Substitutions in an antibody Fv against a T9SS sorting domain protein

Our target was a T9SS type A sorting domain-containing protein from Ignavibacteria, with this sequence: MNFRYITDTLLIAQQIFVQGETNIINEVKGSTEIYSYSLSQNYPNPFNSSTTINFSVHKESDVNLSIYNLLGELISTLVNEQKKPGHYEYEFNASDLSSGIYLYSIKAGSFMKIKKMVLLR

Here is the starting Fv, its heavy and light chains each numbered sequentially: VH: EVQLVESGGGLVQPGGSLRLSCAASGFKLGVLYIHWVRQAPGKGLEWVASINPTYGATSYADSVKGRFTISADTSKNTAYLQMNSLRAEDTAVYYCARQHVDPNSEDVYASLGYWGQGTLVTVSS VL: DIQMTQSPSSLSASVGDRVTITCRASQSVDDDELAWYQQKPGKAPKLLIYSASSLQSGVPSRFSGSRSGTDFTLTISSLQPEDFATYYCQQGDDDGVLTFGQGTKVELK

Folding the sequences together gives this model.
Amino acid sequence: MNFRYITDTLLIAQQIFVQGETNIINEVKGSTEIYSYSLSQNYPNPFNSSTTINFSVHKESDVNLSIYNLLGELISTLVNEQKKPGHYEYEFNASDLSSGIYLYSIKAGSFMKIKKMVLLR
Amino acid sequence: EVQLVESGGGLVQPGGSLRLSCAASGFKLGVLYIHWVRQAPGKGLEWVASINPTYGATSYADSVKGRFTISADTSKNTAYLQMNSLRAEDTAVYYCARQHVDPNSEDVYASLGYWGQGTLVTVSS
Amino acid sequence: DIQMTQSPSSLSASVGDRVTITCRASQSVDDDELAWYQQKPGKAPKLLIYSASSLQSGVPSRFSGSRSGTDFTLTISSLQPEDFATYYCQQGDDDGVLTFGQGTKVELK
């Protein structure tokens, strides 16, 4: 049984306990979810005028999420603030930008990741 | 037109210091890692150090920790390798290299797509 | 620490031969962590293959990369005189830490 695997299993075991049968079968959603650090591929990609970037934070961290062109110039900063553990979604609006390849980069505590997105107008 | 040009190599005595420079052109130092890779005469490639110029995050090979410091000055578009307490085994050609970005992939890779010409460091009495 | 063990250390081959070089990782690594380089005497290394099997722009199609478990393979399908060089594999991670294999020298007869 695979479901976020070990950590979710602990929560499920607590719920089964009440019914007099010990199995790791049920699932409880909420405050017991464990988040990892991640940066997802933007969607849509390619995109026309706007795209959505998702990331996750494992521990409370200072987070920077910024967009660059291939020349390394900063285009926009979407996030520059402290974030609690969780999943986050931000829209990037590129209405004033030329078609091309752009990089988006996250730093969340010690976690760093860079990905590429394609603007097609 | 992405170019990396190393400089600052030369002859130095054991225990001495040198500072290598890596001048970048055709792009701005930013979120892509800059690496130093060295090659002793007749030997293979050895990774030395890396920096993310935007975030200042650095990593070092065990063989140079505590003796070498990588840095970047984005206003001069130049990365540096400060080498202290030099030893004979530090004798090598030192290359500067940049992280590869593939126009046909969604990812940015740890591979090194651009390399400088190298600068020779000789540590000898 | 990941160690990259490359074999053979050297080989001699004739023009037209199929050449295979293997790089073994000491633990599991992702395809996107593995690259291959060519280095000719007196020159900087040149990226050939990234992400285990993706061919860098401008590299002849006779070069290819593949994976089987922890073994990564560089193949030259028909060796040419200009392919005399030393070849290196390289693993790298998200923290900017890299490891090179020891190299394989390919000599033409």

None of these binders was made or assayed, so every structure and binding effect is a prediction.

Mutant 1. We began with heavy p.Phe27Val, in CDR-H1, where the phenylalanine only grazed target Leu71. The substitution was likely a setback, and the starting Fv remained the working design. With valine there, the binder could not be placed reliably on the target. So faint a contact hardly explains that, though the ring may have helped support the loop itself.

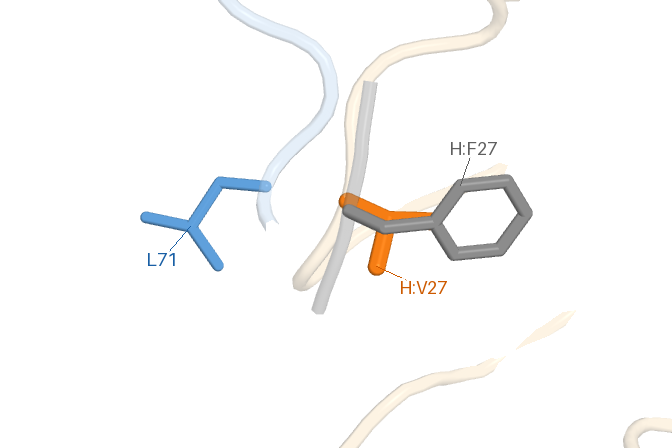
Heavy p.Phe27Val is shown beside target Leu71, with the old side chain gray, the new one orange and the target blue. Here and below, any dashes link polar atoms that lie close in one sampled model; only those that persist from model to model count as bonds in the text.

Mutant 2. Next came heavy p.Asp102Pro and p.Pro103Glu in CDR-H3, with light p.Asp94Glu in CDR-L3. Both heavy residues had hydrogen-bonded through their backbones to target Lys116, while the light aspartate formed a salt bridge with target Lys113. For the complex, this was predicted to be an affinity-enhancing change, and all three substitutions entered the working design. The backbone bonds persisted, and light Glu94 kept the salt bridge while also packing against that lysine. The longer acid may have helped, or moving the proline may have favored a useful loop shape, but this mutant could not separate those ideas.

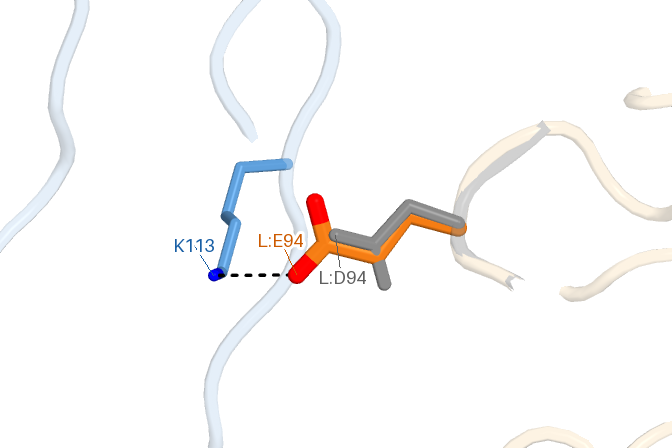
Light p.Asp94Glu is shown with target Lys113, the old binder laid onto the new pose.

Mutant 3. This one combined heavy p.Phe27Leu, p.Val31Glu and p.Thr58Ser. In CDR-H1, Phe27 had brushed target Leu70 and Leu71, and Val31 had rested against target Tyr68, Ser105 and Ile114. Thr58, in CDR-H2, had no consistent partner. The variant looked, by prediction, like a far worse binder than the working design, and it was dropped. No dependable binding arrangement emerged. Pushing a charged glutamate into a largely nonpolar patch is a plausible cause, although the other substitutions may have contributed.

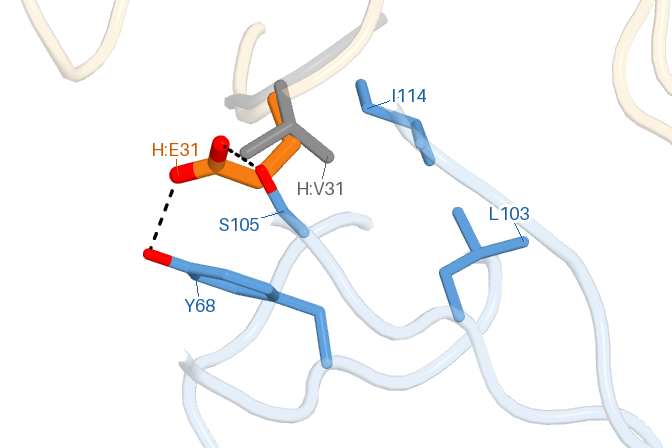
Heavy p.Val31Glu is shown among target Tyr68, Leu103, Ser105 and Ile114.

Mutant 4. Light p.Asp95Glu lengthened a CDR-L3 acid that had no lasting contact with the target. This was likely a wash, so the aspartate stayed. The glutamate found no regular partner either, and presumably an extra methylene mattered little where the charge was unchanged and the side chain was not engaged.

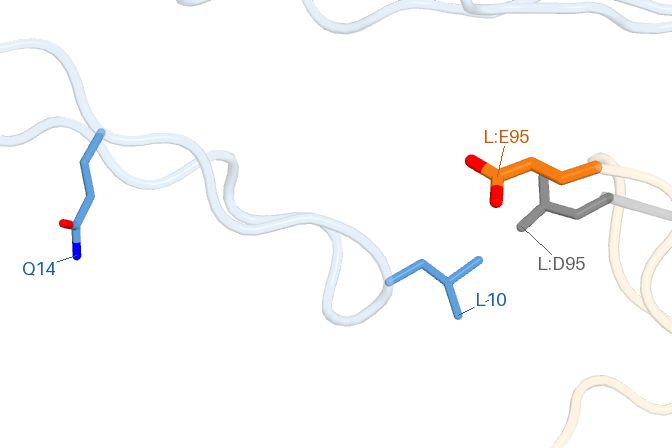
Light p.Asp95Glu is shown with target Leu10 and Gln14.

Mutant 5. Back in CDR-H3, heavy p.Ser105Arg replaced a serine whose backbone hydrogen-bonded to target Lys116. In the modelled complex this was an affinity-neutral change, and it was not kept. Arginine made the same bond. Because that bond used the main chain, even a much larger, positively charged side chain could apparently leave it undisturbed.

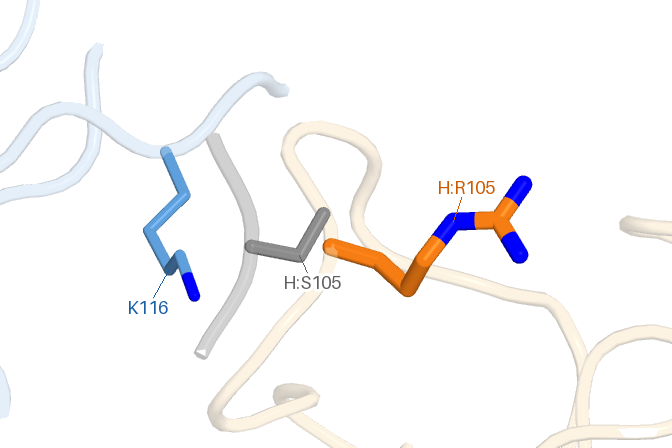
Heavy p.Ser105Arg is shown next to target Lys116.

Mutant 6. Here heavy p.Gly56Thr and p.Val101Trp came with light p.Asp95Leu. Only heavy Val101, in CDR-H3, had been in steady touch with the target, at Leu70 and Leu103. The variant looked like a much poorer predicted binder than the working design and was set aside. Its position on the target was too uncertain to assign contacts. Tryptophan may have been too bulky for the valine's space, or CDR-H2 may have needed its flexible glycine, but we could not pin the loss on any one substitution.

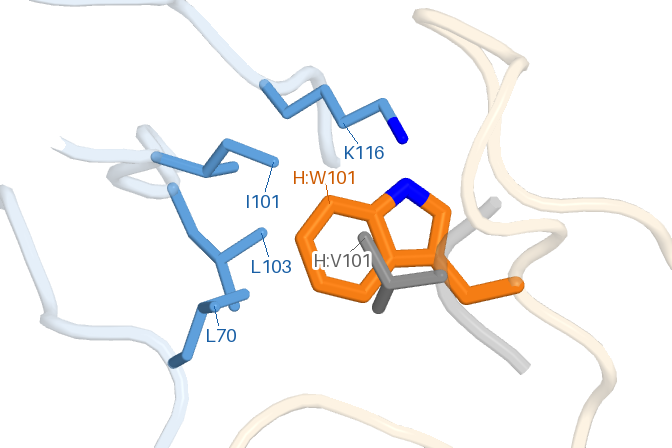
Heavy p.Val101Trp is shown with target Leu70, Ile101, Leu103 and Lys116.

Mutant 7. Heavy p.Leu32Pro changed a CDR-H1 leucine that lay against target Leu103. It was likely a major setback, and leucine was retained. The prediction no longer settled on a trustworthy complex. Proline has less nonpolar reach, lacks a backbone amide hydrogen and restricts the chain, so it may have both removed the contact and distorted the loop.

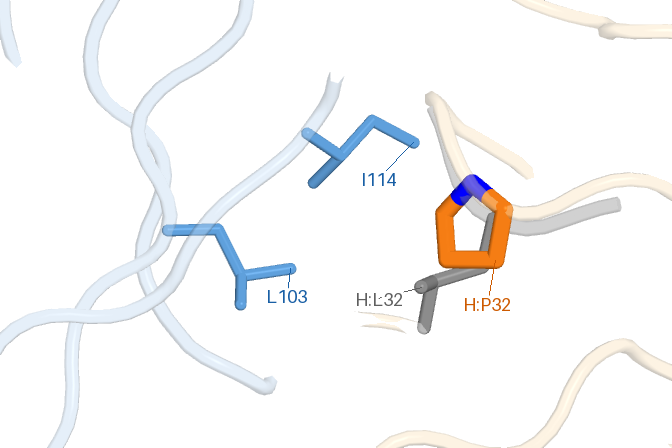
Heavy p.Leu32Pro is shown with target Leu103 and Ile114.

Mutant 8. In CDR-H2 we had heavy p.Tyr55Val. The tyrosine had hydrogen-bonded to target Ser105 and leaned on target Lys107 and Met112. For the bound Fv, the change was computed to be strongly affinity-reducing, and the working design stood. No convincing placement was found for the mutant. A short, branched valine probably could replace neither the ring's broad surface nor the hydroxyl at its tip.

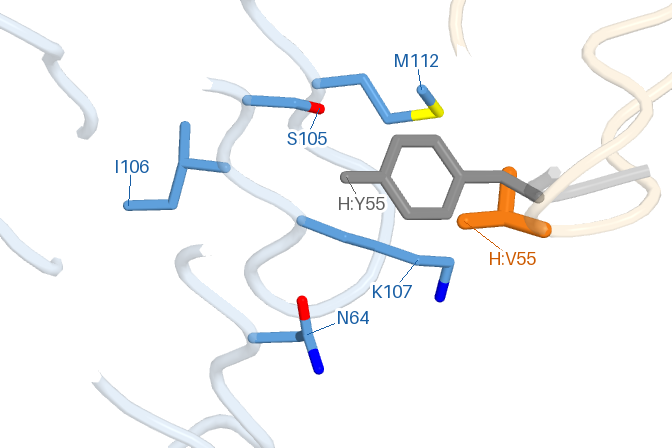
Heavy p.Tyr55Val is shown among target Asn64, Ser105, Ile106, Lys107 and Met112.

Mutant 9. Heavy p.Ala57Val and p.Glu106Asn arrived together with light p.Val29Ile. Heavy Ala57, in CDR-H2, had touched target Met112. Heavy Glu106, in CDR-H3, had packed against target Gln41 and shared a main-chain hydrogen bond with target Lys116, while light Val29, in CDR-L1, had no stable contact. This variant looked like a better binder than the working design in the prediction, and all three substitutions were carried forward. Heavy Val57 still met the methionine, and heavy Asn106 kept the glutamate's contacts while adding a hydrogen bond to target Gln41. Light Ile29 remained unengaged, and heavy Leu32 lost its contact with target Leu103. The neutral amide or the fuller nonpolar side chain at heavy position 57 could explain the gain, but neither was tried alone.

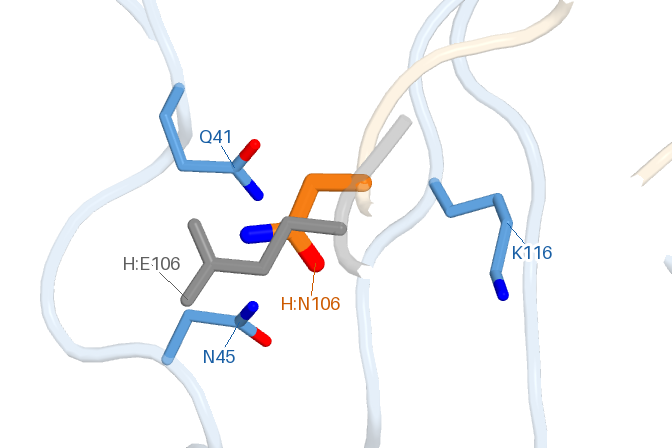
Heavy p.Glu106Asn is shown with target Gln41, Asn45 and Lys116.

Mutant 10. Heavy p.Tyr33Trp exchanged aromatics in CDR-H1, where the tyrosine only just reached target Met112. It was likely an improvement, and it joined the working design. The tryptophan packed against that methionine, and light Glu94 now did so too. Methionine's flexible, sulfur-bearing side chain sits well against aromatic faces, so the broader indole probably filled space that tyrosine had left open.

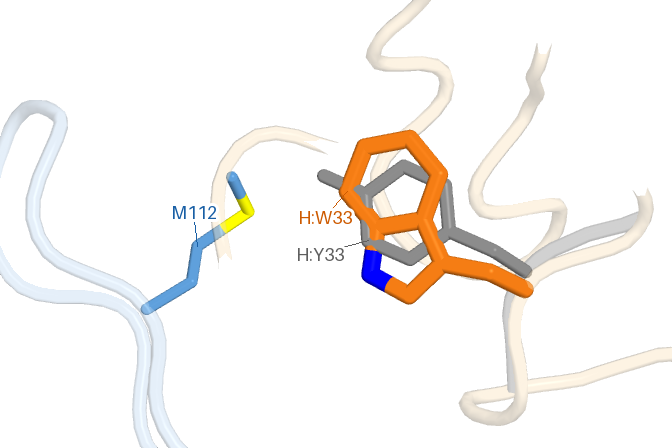
Heavy p.Tyr33Trp is shown beside target Met112.

Mutant 11. Then came heavy p.Phe27Arg, p.Leu32Tyr and p.Asn106Tyr. In the working design, heavy Phe27 skimmed target Leu70 and Leu71, and heavy Leu32 was again resting on target Leu103. Heavy Asn106 lay against target Gln41 and bonded through its backbone to target Lys116, its other hydrogen bond now going to target Asn45. The combination was predicted to be sharply affinity-reducing and was discarded. The new CDR-H1 residues kept the old contacts. Heavy Tyr106 held the backbone bond and spread across target Gln41, Asn45, Lys116 and Val118, but without the hydrogen bond to Asn45. Elsewhere, heavy Glu103 lost its backbone bond to target Lys116, and light Glu94 its salt bridge to target Lys113. The new side chains may together have shifted the binder, costing polar interactions that extra packing could not repay.

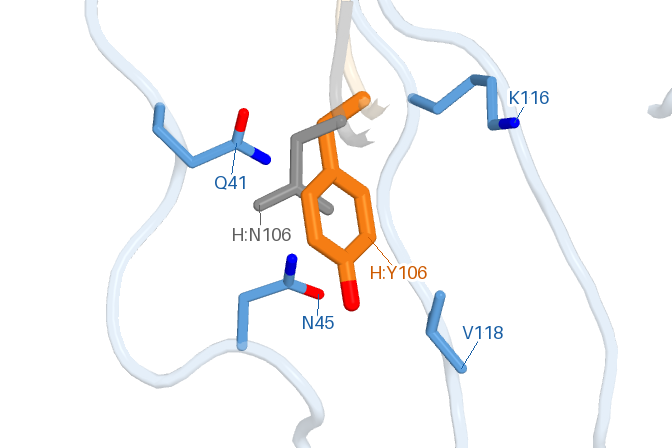
Heavy p.Asn106Tyr is shown with target Gln41, Asn45, Lys116 and Val118.

Mutant 12. Heavy p.Tyr55Ile returned us to the CDR-H2 tyrosine, still hydrogen-bonded to target Ser105 and lying against target Lys107 and Met112. As modelled, the variant looked like a far weaker binder than the working design, so tyrosine stayed. Isoleucine preserved the packing but not the hydrogen bond, and heavy Val31 lost touch with target Ile114. Taken with the valine result, this suggested that nonpolar contact alone was insufficient here, and that the hydroxyl, the ring's shape or both mattered.

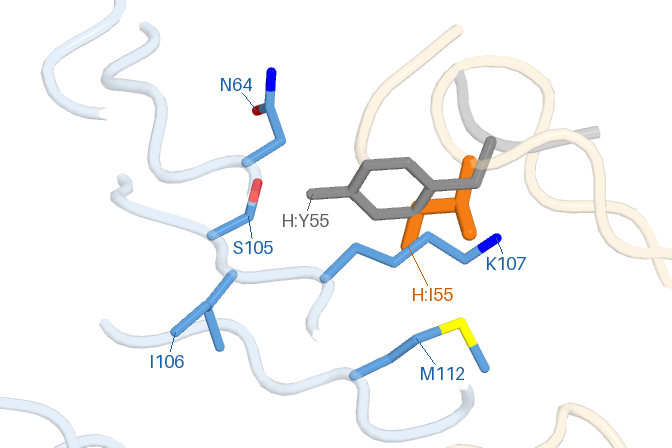
Heavy p.Tyr55Ile is shown among target Asn64, Ser105, Ile106, Lys107 and Met112.

Mutant 13. This mutant carried heavy p.Gly26Glu, p.Tyr55Pro and p.Gln99Arg, one in each heavy CDR. The glycine had made glancing contact with target Leu71, as had the glutamine with target Ile114, while the tyrosine engaged target Ser105, Lys107 and Met112. The set was likely a severe setback and was not adopted. It gave no bound structure that we could rely on. Losing the tyrosine would fit the other results at that position, though the two new charges could also have played a part.

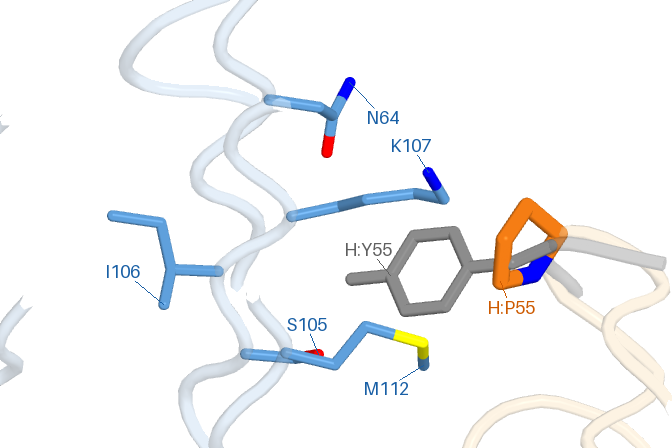
Heavy p.Tyr55Pro is shown among target Asn64, Ser105, Ile106, Lys107 and Met112.

Mutant 14. Light p.Glu94Asp restored the original CDR-L3 residue. The glutamate had packed against target Met112 and Lys113 and formed a salt bridge with the lysine. For the complex, the change was predicted to be roughly affinity-neutral, and the working design kept glutamate. Aspartate gave up the packing but held the salt bridge, so the acid's length seemed to matter little. That hinted that the gain in mutant 2 owed more to the heavy substitutions, although the surrounding sequence had changed since then.

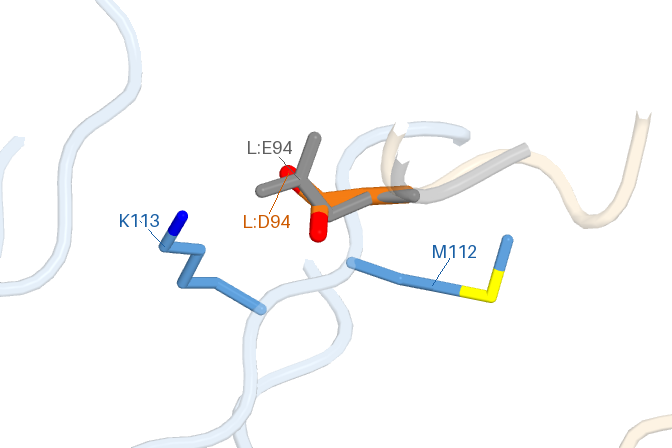
Light p.Glu94Asp is shown with target Met112 and Lys113.

The best design overall was therefore mutant 10. It carried heavy p.Tyr33Trp, p.Ala57Val, p.Asp102Pro, p.Pro103Glu and p.Glu106Asn, with light p.Val29Ile and p.Asp94Glu. It was predicted to bind far better than the starting Fv, and its interface was modelled with confidence.

Here is its sequence: VH: EVQLVESGGGLVQPGGSLRLSCAASGFKLGVLWIHWVRQAPGKGLEWVASINPTYGVTSYADSVKGRFTISADTSKNTAYLQMNSLRAEDTAVYYCARQHVPENSNDVYASLGYWGQGTLVTVSS VL: DIQMTQSPSSLSASVGDRVTITCRASQSIDDDELAWYQQKPGKAPKLLIYSASSLQSGVPSRFSGSRSGTDFTLTISSLQPEDFATYYCQQGDEDGVLTFGQGTKVELK

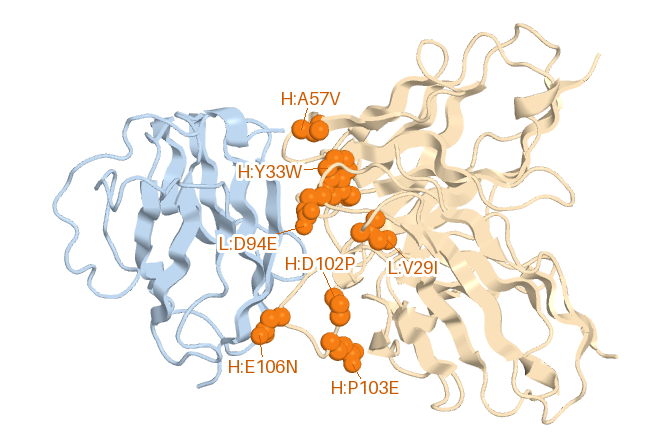
The whole final complex is shown with the target pale blue, the binder pale orange and the side chains that differ from the start as orange spheres.

So what did this target want from a binder? The predictions favored aromatic and nonpolar cover around target Met112, with tryptophan at heavy 33, tyrosine at heavy 55 also bonding to target Ser105, and a small nonpolar residue such as valine at heavy 57. They also favored keeping the aliphatic heavy Val31 and Leu32 against the patch formed by target Tyr68, Leu103 and Ile114, with heavy Val108 alongside.

On the polar side, the favored design met target Lys113 with an acid of either length at light 94, and target Lys115 with heavy Asp107. It held target Lys116 through the backbone of heavy 102, 103, 105 and 106, and target Leu71 through that of heavy Lys28. Heavy 105 tolerated a very different side chain, while at heavy 106 a compact amide seemed to suit target Gln41 and Asn45.

The predictions argued against aliphatic replacements for heavy Tyr55, proline at heavy 32 and valine at heavy 27. Less certainly, since they came only in combinations, they also argued against an acid at heavy 31 and bulky aromatics at heavy 32, 101 or 106.